Side-chain swaps in an antibody Fv modelled against S-adenosylmethionine decarboxylase proenzyme

The target is S-adenosylmethionine decarboxylase proenzyme: MHALGTHLLVELKDCQNERLNDVSFIRQAMLDAALEAKATIVDERFHEFSPFGVSGVVVIAESHLTIHTWPEYRYAAVDIFTCGDTLKPEVAALHLANSFLSKNPSIHEVKRGIIGIQNEKVPHKTTGTETENSPEEKGKTQSDERSKDFEVVY

The starting Fv, numbered sequentially along each chain, is: VH: QVQLVQSGAEVKKPGASVKLSCKASGFLALFAIISWVRQAPGQGLEWMGEIKIANGNTNYAQKFQGRVTITADTSTSTAYMELSSLRSEDTAVYYCARKLRLRRRSDPSVIVHILDSWGQGTLVTVSS VL: DIQMTQSPSSLSASVGDKVTITCHASQGISNDLAWYQQKPGKAPKPLIYAASTLQSGVPSRFSGGGSGADYTLTISSLQPEDFATYYCQQSYSDVSTFGQGTKVEIK

Modelled complex:
């Protein structure tokens, strides 16, 4: 399966740290998470909400990291979108889980940018997406429906 | 996807302890749940316990409570299992395996599990 | 701990036979049941999760069923590579347990 990027949807549950409302701490934690994941930071923006909560984004060379916090529920939603293989997004996820003392973190992975090879020649050295009868074209056979009813939760 | 590589075979005397390792590598290995399962010669599979590497949370089978300690090192994505006060009946192959959690898309309250990746196993022999 | 009892403990069958193995839990386990195949000297191989969902790459001659406390594994037409020991496992509880295994031997 060829995808342009991998999107990690990170659930930071049961955070034991009041820092979920501290914009300066959240900003630094997000920047540090990006650096630990070996990202090149391009830009960043963070916003405090009234009466509480923070939303923020760190733009990196190949994509982004975002966060939104609900201090009232001891919860933060983080997404990490990456392209290519050089980034280690799980390192960023772990860094943030530790920064907010989350006792029950979980991750969902979503592949993004699954697009067919339509305008390119299929060279003699085609690989995993080389099937002109791709799984999407025939992938709705009844034999595959039960396995698609479940998603992995880390 | 995820590979599990276990430490080598061990020979121990009764009363000793053994500490086995299981290194996880691959995508999201830091968030893996690692189960320990043993199999005595000619016998069935016996679940011992598990750990979530990311946070160190453990569950233990009642039979092993008090003798088994499962730990993890997040910097190396490695789980460890230590079994103390060894007896001859602890002679077995010890496996680590990754536990997947799967949620039904049509009903997210439904969670199921499977050990989808297994290490190669580590033989521990306890003899006098 | 939830006890898992497989039946039979062993069976002999010929290539082409239909084989059914049962797994009984000491309480309801809400379809959180997996099946594994193990050959001598090898780690177990996952076959089925959620009682009836085949793991990727598992041949369609394998199927699973049941609910509540009673589950089955069926091999519709036994092949030479299917002679092995089969285990069920519940993970409904935080403390997981395996059945004792069912050895399927060539007749």
């Amino acid at each position: 399966m060829h995808a342009l990027g991998t999107h990690l949807l990170v659930e930071l549950k049961d955070c034991q740290n009041e820092r979920l409302n501290d914009v300066s701490f959240i900003r630094q934690a997000m920047l540090d998470a990006a650096l630990e994941a070996k990202a090149t930071i391009v830009d960043e923006r963070f916003h405090e909400f009234s009466p509480f909560g923070v939303s923020g984004v760190v733009v990196i060379a190949e994509s982004h990291l975002t966060i939104h916090t609900w201090p009232e529920y001891r919860y933060a939603a983080v997404d990490i979108f990456t392209c290519g293989d050089t980034l280690k997004p799980e390192v960023a996820a772990l860094h943030l889980a530790n920064s907010f003392l989350s006792k029950n973190p979980s991750i969902h992975e979503v592949k993004r940018g699954i697009i067919g090879i339509q305008n390119e020649k299929v060279p003699h050295k085609t690989t995993g997406t080389e099937t002109e009868n791709s799984p999407e074209e025939k992938g709705k056979t009844q034999s595959d429906e039960r396995s698609k009813d479940f998603e992995v939760v880390y | 996807q995820v590979q599990l590589v276990q430490s080598g075979a061990e020979v121990k005397k009764p009363g000793a302890s053994v500490k086995l390792s299981c290194k996880a590598s691959g995508f999201l290995a830091l968030f893996a749940i690692i189960s320990w399962v043993r199999q005595a010669p000619g016998q069935g599979l016996e679940w011992m316990g598990e750990i979530k590497i990311a946070n160190g949370n453990t569950n233990y089978a009642q039979k092993f409570q008090g003798r088994v300690t499962i730990t993890a090192d997040t910097s190396t994505s490695t789980a460890y299992m230590e079994l103390s006060s060894l007896r001859s009946e602890d002679t077995a192959v010890y496996y680590c395996a990754r536990k997947l959690r799967l949620r039904r898309r049509s009903d997210p309250s439904v969670i199921v599990h499977i050990l989808d990746s297994w290490g190669q196993g580590t033989l521990v022999t306890v003899s006098s | 701990d939830i006890q898992m009892t497989q039946s039979p403990s062993s069976l002999s069958a010929s290539v082409g036979d239909k084989v059914t193995i049962t797994c009984h839990a000491s309480q309801g386990i809400s379809n959180d049941l997996a099946w594994y195949q193990q050959k001598p000297g090898k780690a177990p191989k996952p076959l089925i999760y959620a009682a009836s969902t085949l793991q990727s790459g598992v041949p369609s001659r394998f199927s699973g069923g049941g609910s509540g406390a009673d589950y089955t594994l069926t091999i519709s037409s036994l092949q030479p590579e299917d002679f092995a020991t089969y285990y069920c496992q519940q993970s409904y509880s935080d403390v997981s347990t395996f059945g004792q295994g069912t050895k399927v031997e060539i007749k």

Every structure and every change in binding described here comes from computation, and none has been confirmed by measurement.

The first mutant combines VH L30V with VL S52T. VH Leu30 rests against target Leu94, and VL Ser52 makes a hydrogen bond involving its backbone and target Arg146. Given these swaps, the mutant is expected to roughly equal the running best, here the starting design, in binding the target. Its placement on the target is too uncertain to assign new contacts, and neither swap is kept.

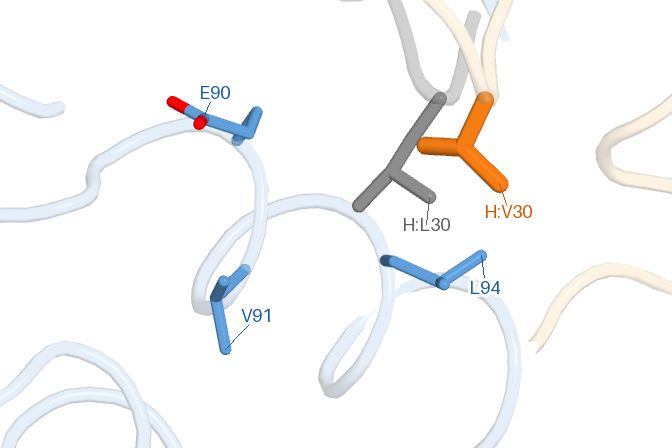
VH L30V beside target Glu90, Val91 and Leu94, with the old side chain gray, the new one orange and the target's residues blue. In every panel, a dashed line is a polar contact in that particular model; the text follows the consensus of the predictions, so the two can differ.

The next mutant carries VH N57Y and R105K. VH Asn57 only grazes target Lys103, whereas VH Arg105 hydrogen-bonds to the backbone of target Lys148 and Asp149, lies along residues 149 to 151 and forms a salt bridge with Glu151. Relative to the running best, the pair makes the predicted interaction neither stronger nor weaker. Lysine retains the charge, but the modelled complex is too unreliable to show whether the salt bridge survives.

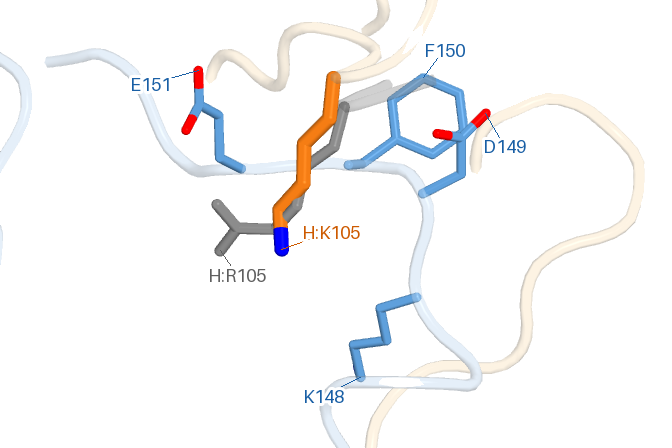
VH R105K with target Lys148, Asp149, Phe150 and Glu151.

VH K52R replaces a lysine that hydrogen-bonds to the backbone of target Pro105. If you make this swap, predicted binding stays put. Arginine holds that bond and also reaches the backbone of target Tyr154. Meanwhile VH Leu28 picks up target Leu8 and VH Phe31 loses Pro105, so gains and losses may cancel.

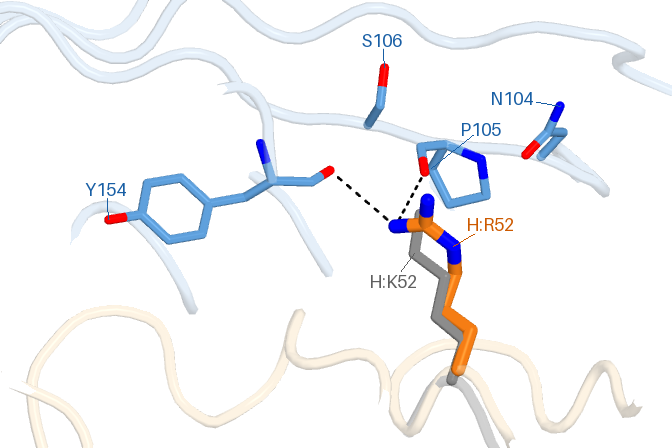
VH K52R with target Asn104, Pro105, Ser106 and Tyr154.

VH N57Q is paired with VL A50Y. The asparagine lies at the edge of target Lys103, and the alanine sits against target Phe150. Given both swaps, the mutant is expected to match the running best. VH Gln57 finds no lasting partner, and VL Tyr50 meets the same Phe150 that alanine does. The larger ring appears to be accommodated without engaging anything new.

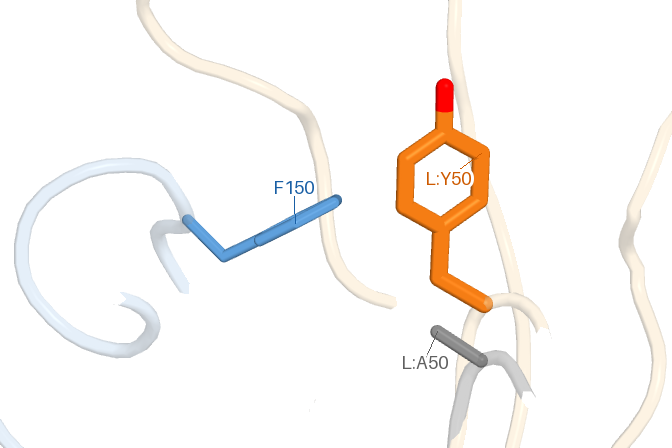
VL A50Y beside target Phe150.

VH L102F alters a CDR-H3 leucine that contacts target Phe150 and Val152. Relative to the running best, it leaves the computed interaction about as strong. Phenylalanine touches the same residues, which suggests that this nonpolar patch is served equally well by an aliphatic or an aromatic side chain.

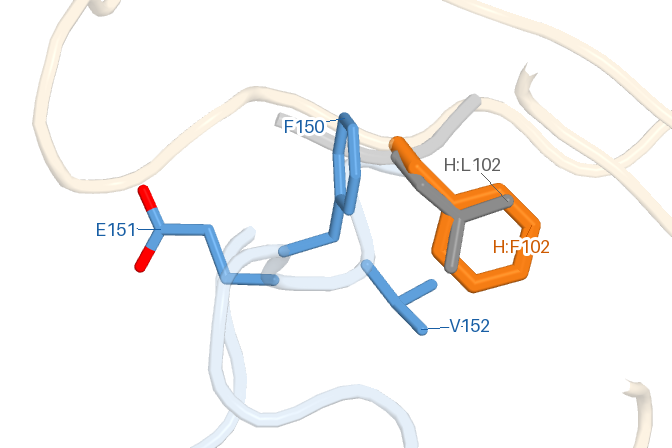
VH L102F with target Phe150, Glu151 and Val152.

Another mutant joins VH S106Y to VL S52A. The VH serine hydrogen-bonds to target Asp149, and the VL serine to target Arg146. If you make these swaps, modelled binding holds about level. Neither new residue keeps a regular contact, VH Arg103 loses its salt bridge to target Glu151, and VH Arg105 leaves Phe150. These interactions seem to contribute little overall, perhaps because water competes well for polar groups on an exposed loop.

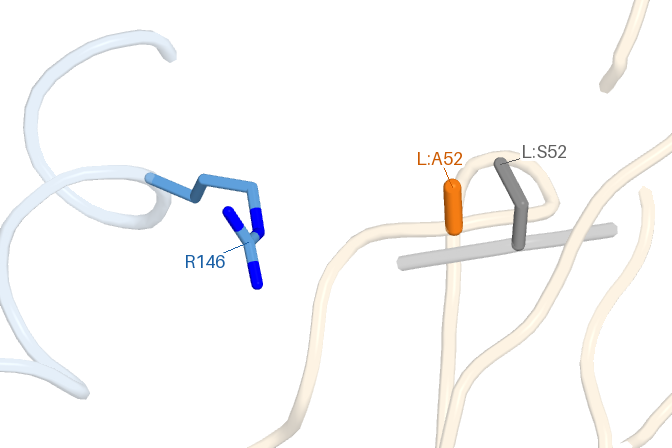
VL S52A near target Arg146.

VH K52N and N57V together replace the lysine bonded to the backbone of target Pro105 and the asparagine near target Lys103. Given this pair, the mutant is expected to bind about as well as the running best. Neither replacement engages the target steadily, and VH Leu30 and Phe31 lose target Leu94 and Pro105, respectively. The contacts do not explain why these losses cost so little.

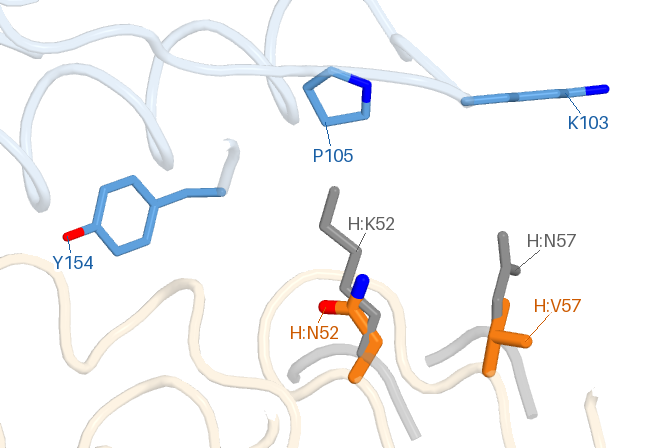
VH K52N and N57V with target Lys103, Pro105 and Tyr154.

VH F27L comes with VH R105Q. Phe27 lies against target Glu109, while Arg105 runs along target residues 148 to 151 and pairs with Glu151. Relative to the running best, the swaps make no clear difference to the predicted interaction. No dependable binding geometry emerges, so the tie is weak evidence that either the ring or the charge is dispensable.

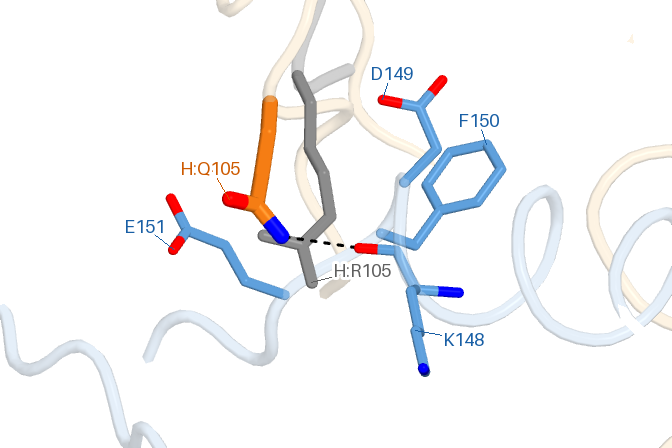
VH R105Q with target Lys148, Asp149, Phe150 and Glu151.

The following mutant has VH N57D and R101I. Asn57 skims target Lys103, and Arg101 both leans on target Val153 and shares a backbone-to-backbone hydrogen bond with it. If you make these swaps, predicted binding is essentially unchanged. Asp57 forms no stable pair with the lysine, and Ile101 preserves both interactions with Val153, although VH Phe31 loses target Pro105 and VH Arg105 loses target Phe150. Position 101 probably works largely through its main chain. The starting design is still the running best.

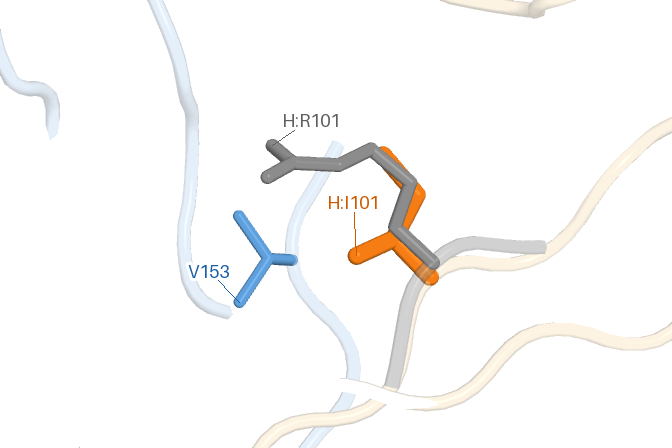
VH R101I beside target Val153.

VH R103T replaces an arginine that contacts target Glu151 and Val153 and is tied to Glu151 by both a salt bridge and a backbone hydrogen bond. Given this swap, the mutant is expected to surpass the running best in binding the target. Threonine gives up the salt bridge but keeps the backbone bond and the Val153 contact, and neighboring VH Leu102 now reaches Glu151. A compact side chain may let the two backbones settle together, with less flexibility to lose on binding than arginine has. This mutant becomes the running best.

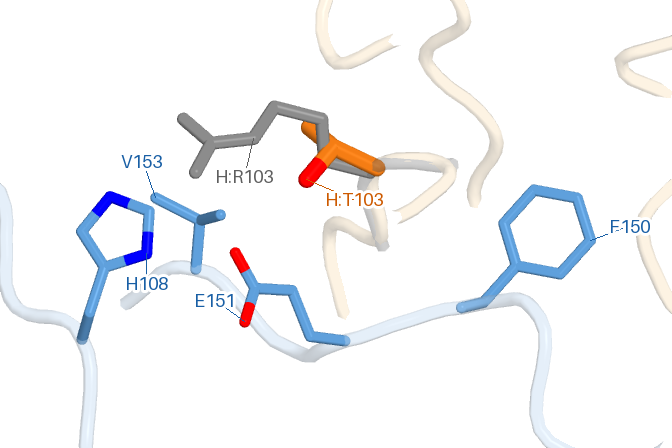
VH R103T with target His108, Phe150, Glu151 and Val153.

On that background, VH F27W changes a CDR-H1 phenylalanine that now touches target Glu109 and Tyr154. Relative to the running best, the swap makes the predicted interaction stronger. Tryptophan spreads over target Thr6, Pro89 and Glu109 and hydrogen-bonds to Glu109. Elsewhere, VH Lys52 reaches the backbone of target Tyr154 and VH Arg105 meets Lys148, while VH Leu28 loses Ile107. The indole probably helps by offering both a broader face and an NH donor, which phenylalanine lacks. The swap is carried forward alongside R103T.

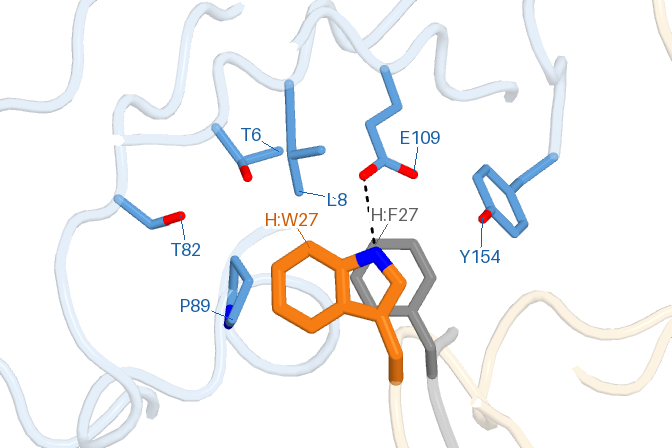
VH F27W with target Thr6, Leu8, Thr82, Pro89, Glu109 and Tyr154.

VH R101Q and R104K are then made together. Arg101 has its backbone bond and side-chain contact with target Val153, and Arg104 lies against target Phe150. If you make both swaps, predicted binding goes up. Gln101 retains only the backbone bond, Lys104 stays on Phe150, and VH Arg105 lets go of target Lys148. The gains appear farther away, where VH Gln1 pairs its backbone with target Gln142 and VH Trp27 adds target Thr141 and Gln142. That stretch of the target may settle better against the Fv, but neither swap can be credited alone. Both join the running best.

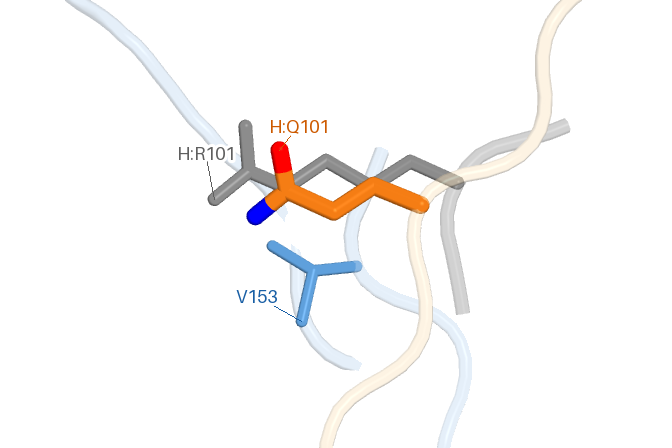
VH R101Q beside target Val153.

VH A54I enlarges a CDR-H2 alanine that is in marginal contact with target Leu94. Given this swap, the mutant is expected to fall short of the running best. Isoleucine meets target Pro105 and VH Gln101 regains Val153, but VH Trp27 loses target Thr6 and Thr141, and the bond from VH Gln1 to target Gln142 disappears. The branched bulk may nudge the Fv out of its preferred seat. Alanine stays.

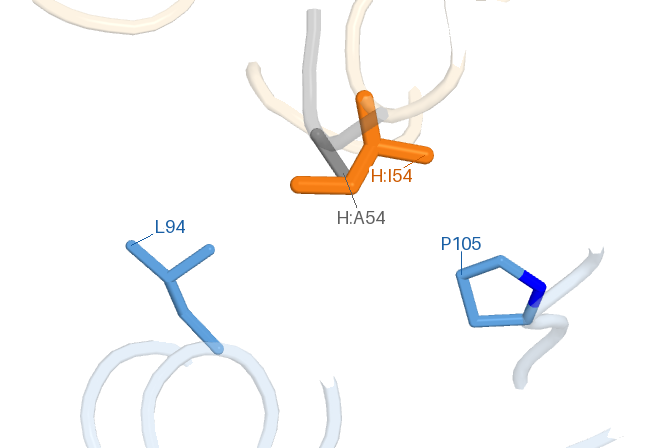
VH A54I with target Leu94 and Pro105.

VL Y49F is combined with VL Q55E. The framework tyrosine contacts target Arg146 and Phe150 and hydrogen-bonds to the backbone of Ser147, while the glutamine just brushes Arg146. Relative to the running best, the pair leaves the modelled interaction about the same. VL Phe49, lacking the hydroxyl, keeps only Phe150, which VL Thr53 now also contacts. VL Glu55 grazes target Ser143 and forms no salt bridge. VH Gln1 and Trp27 lose their hold on target residues 141 and 142, so these contacts may be less decisive than they look.

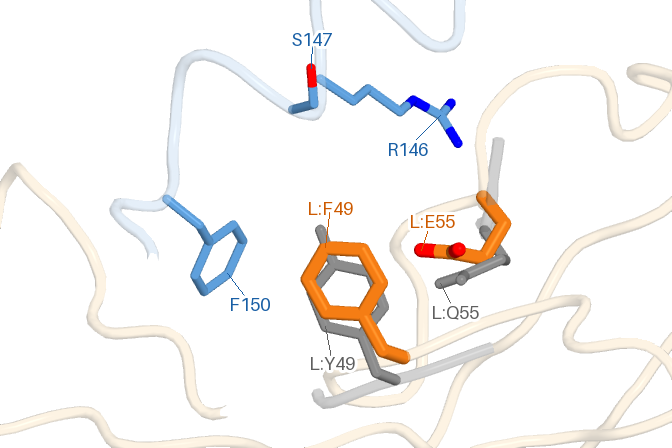
VL Y49F and Q55E with target Arg146, Ser147 and Phe150.

A further mutant carries VH L102Y and T103N. Leu102 touches target Arg146, Phe150 and Val152, and Thr103 has its backbone bond to target Glu151. If you make these swaps, predicted binding stays about where it is. Tyr102 keeps Phe150 and Val152, Asn103 keeps the backbone bond, and both Asn103 and VH Gln101 touch target Val153. The VH contacts with target residues 141 and 142 lapse again. Position 102 seems to accept a ring, and position 103 another small neutral residue.

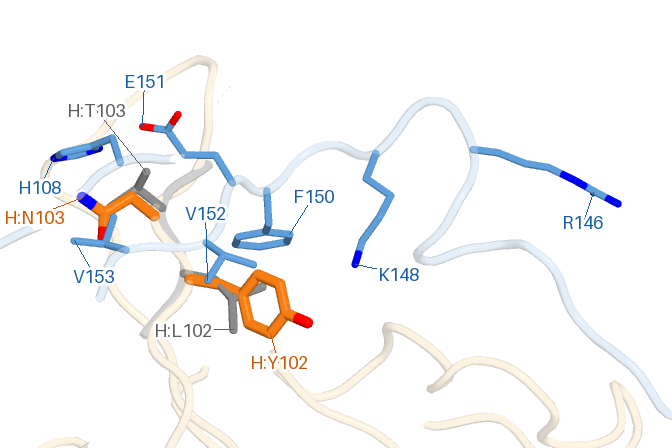
VH L102Y and T103N with target Arg146, Phe150, Glu151, Val152 and Val153.

VL T53N changes a threonine on the fringe of target Ser147 and Phe150. Given this swap, the mutant is expected to be on a par with the running best. Asparagine lies more firmly against Phe150, and VH Arg98 is no longer close to the like-charged target Arg146. Both changes look favorable but are apparently too minor to matter, and threonine is retained.

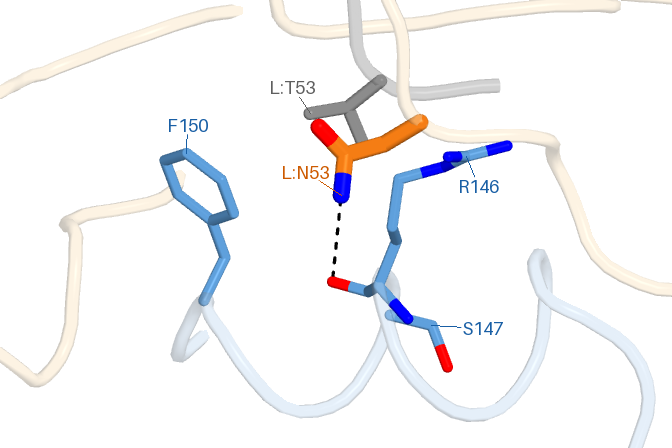
VL T53N with target Arg146, Ser147 and Phe150.

VH N55S shortens an asparagine that hydrogen-bonds to the backbone of target Lys103 and rests on Pro105. Relative to the running best, it makes the predicted interaction weaker. Serine scarcely reaches either residue, and the bond between VH Gln1 and target Gln142 is also lost. The amide probably has the length needed to bond and pack at once, so asparagine stays.

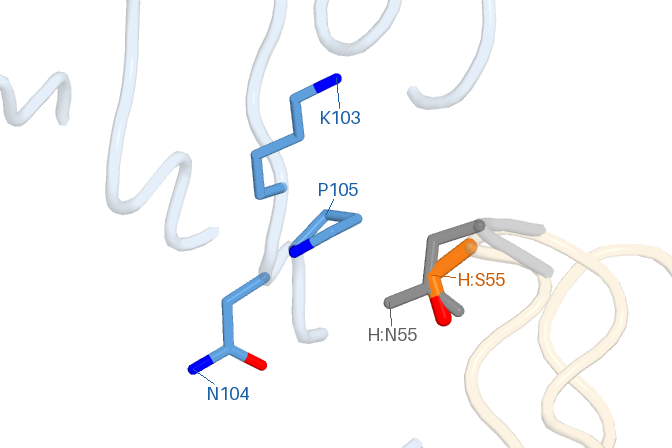
VH N55S with target Lys103, Asn104 and Pro105.

The best design overall carries VH F27W, R101Q, R103T and R104K, with VL unchanged. It is predicted to bind far better than the start, although its modelled interface is only moderately certain. Its sequence is: VH: QVQLVQSGAEVKKPGASVKLSCKASGWLALFAIISWVRQAPGQGLEWMGEIKIANGNTNYAQKFQGRVTITADTSTSTAYMELSSLRSEDTAVYYCARKLQLTKRSDPSVIVHILDSWGQGTLVTVSS VL: DIQMTQSPSSLSASVGDKVTITCHASQGISNDLAWYQQKPGKAPKPLIYAASTLQSGVPSRFSGGGSGADYTLTISSLQPEDFATYYCQQSYSDVSTFGQGTKVEIK

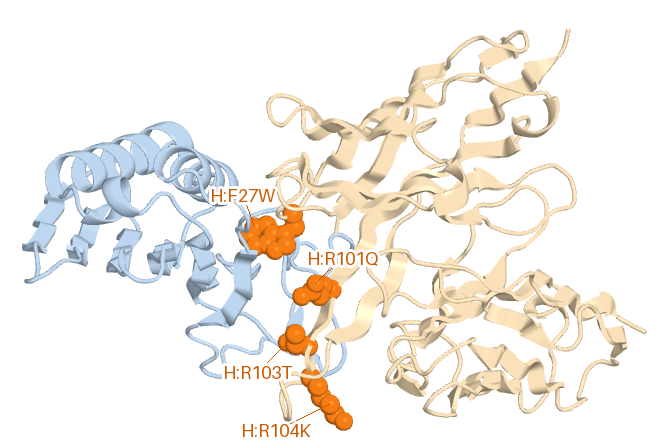
The whole final complex, with the target pale blue, the binder pale orange and the side chains that differ from the start shown as orange spheres.

For this target, the predictions favor a CDR-H3 that pairs its backbone with the C-terminal stretch, through VH positions 101, 103 and 105 opposite target Val153, Glu151 and Asp149. Position 103 does better with a small neutral residue than with a salt-bridging arginine, while Gln101 and Lys104 are supported only as a pair. Target Phe150 and Val152 suit a sizable hydrophobic side chain at VH 102, and Phe150 is further enclosed by VH Val112 and VL Tyr49 and Ala50.

In CDR-H1, the predictions favor tryptophan at VH 27, supplying a broad ring and a hydrogen bond to target Glu109. The nonpolar VH Leu28, Leu30 and Phe31 between them cover the target helix around Glu90 and Leu94, along with Ile107 and Tyr154. CDR-H2 fares best with little bulk at VH 54 and an asparagine at VH 55 that reaches the backbone of target Lys103. The swaps to avoid are a large branched residue at 54 and a shortened one at 55, while the changes tried at VH 52, VH 57 and in VL bring no predicted gain.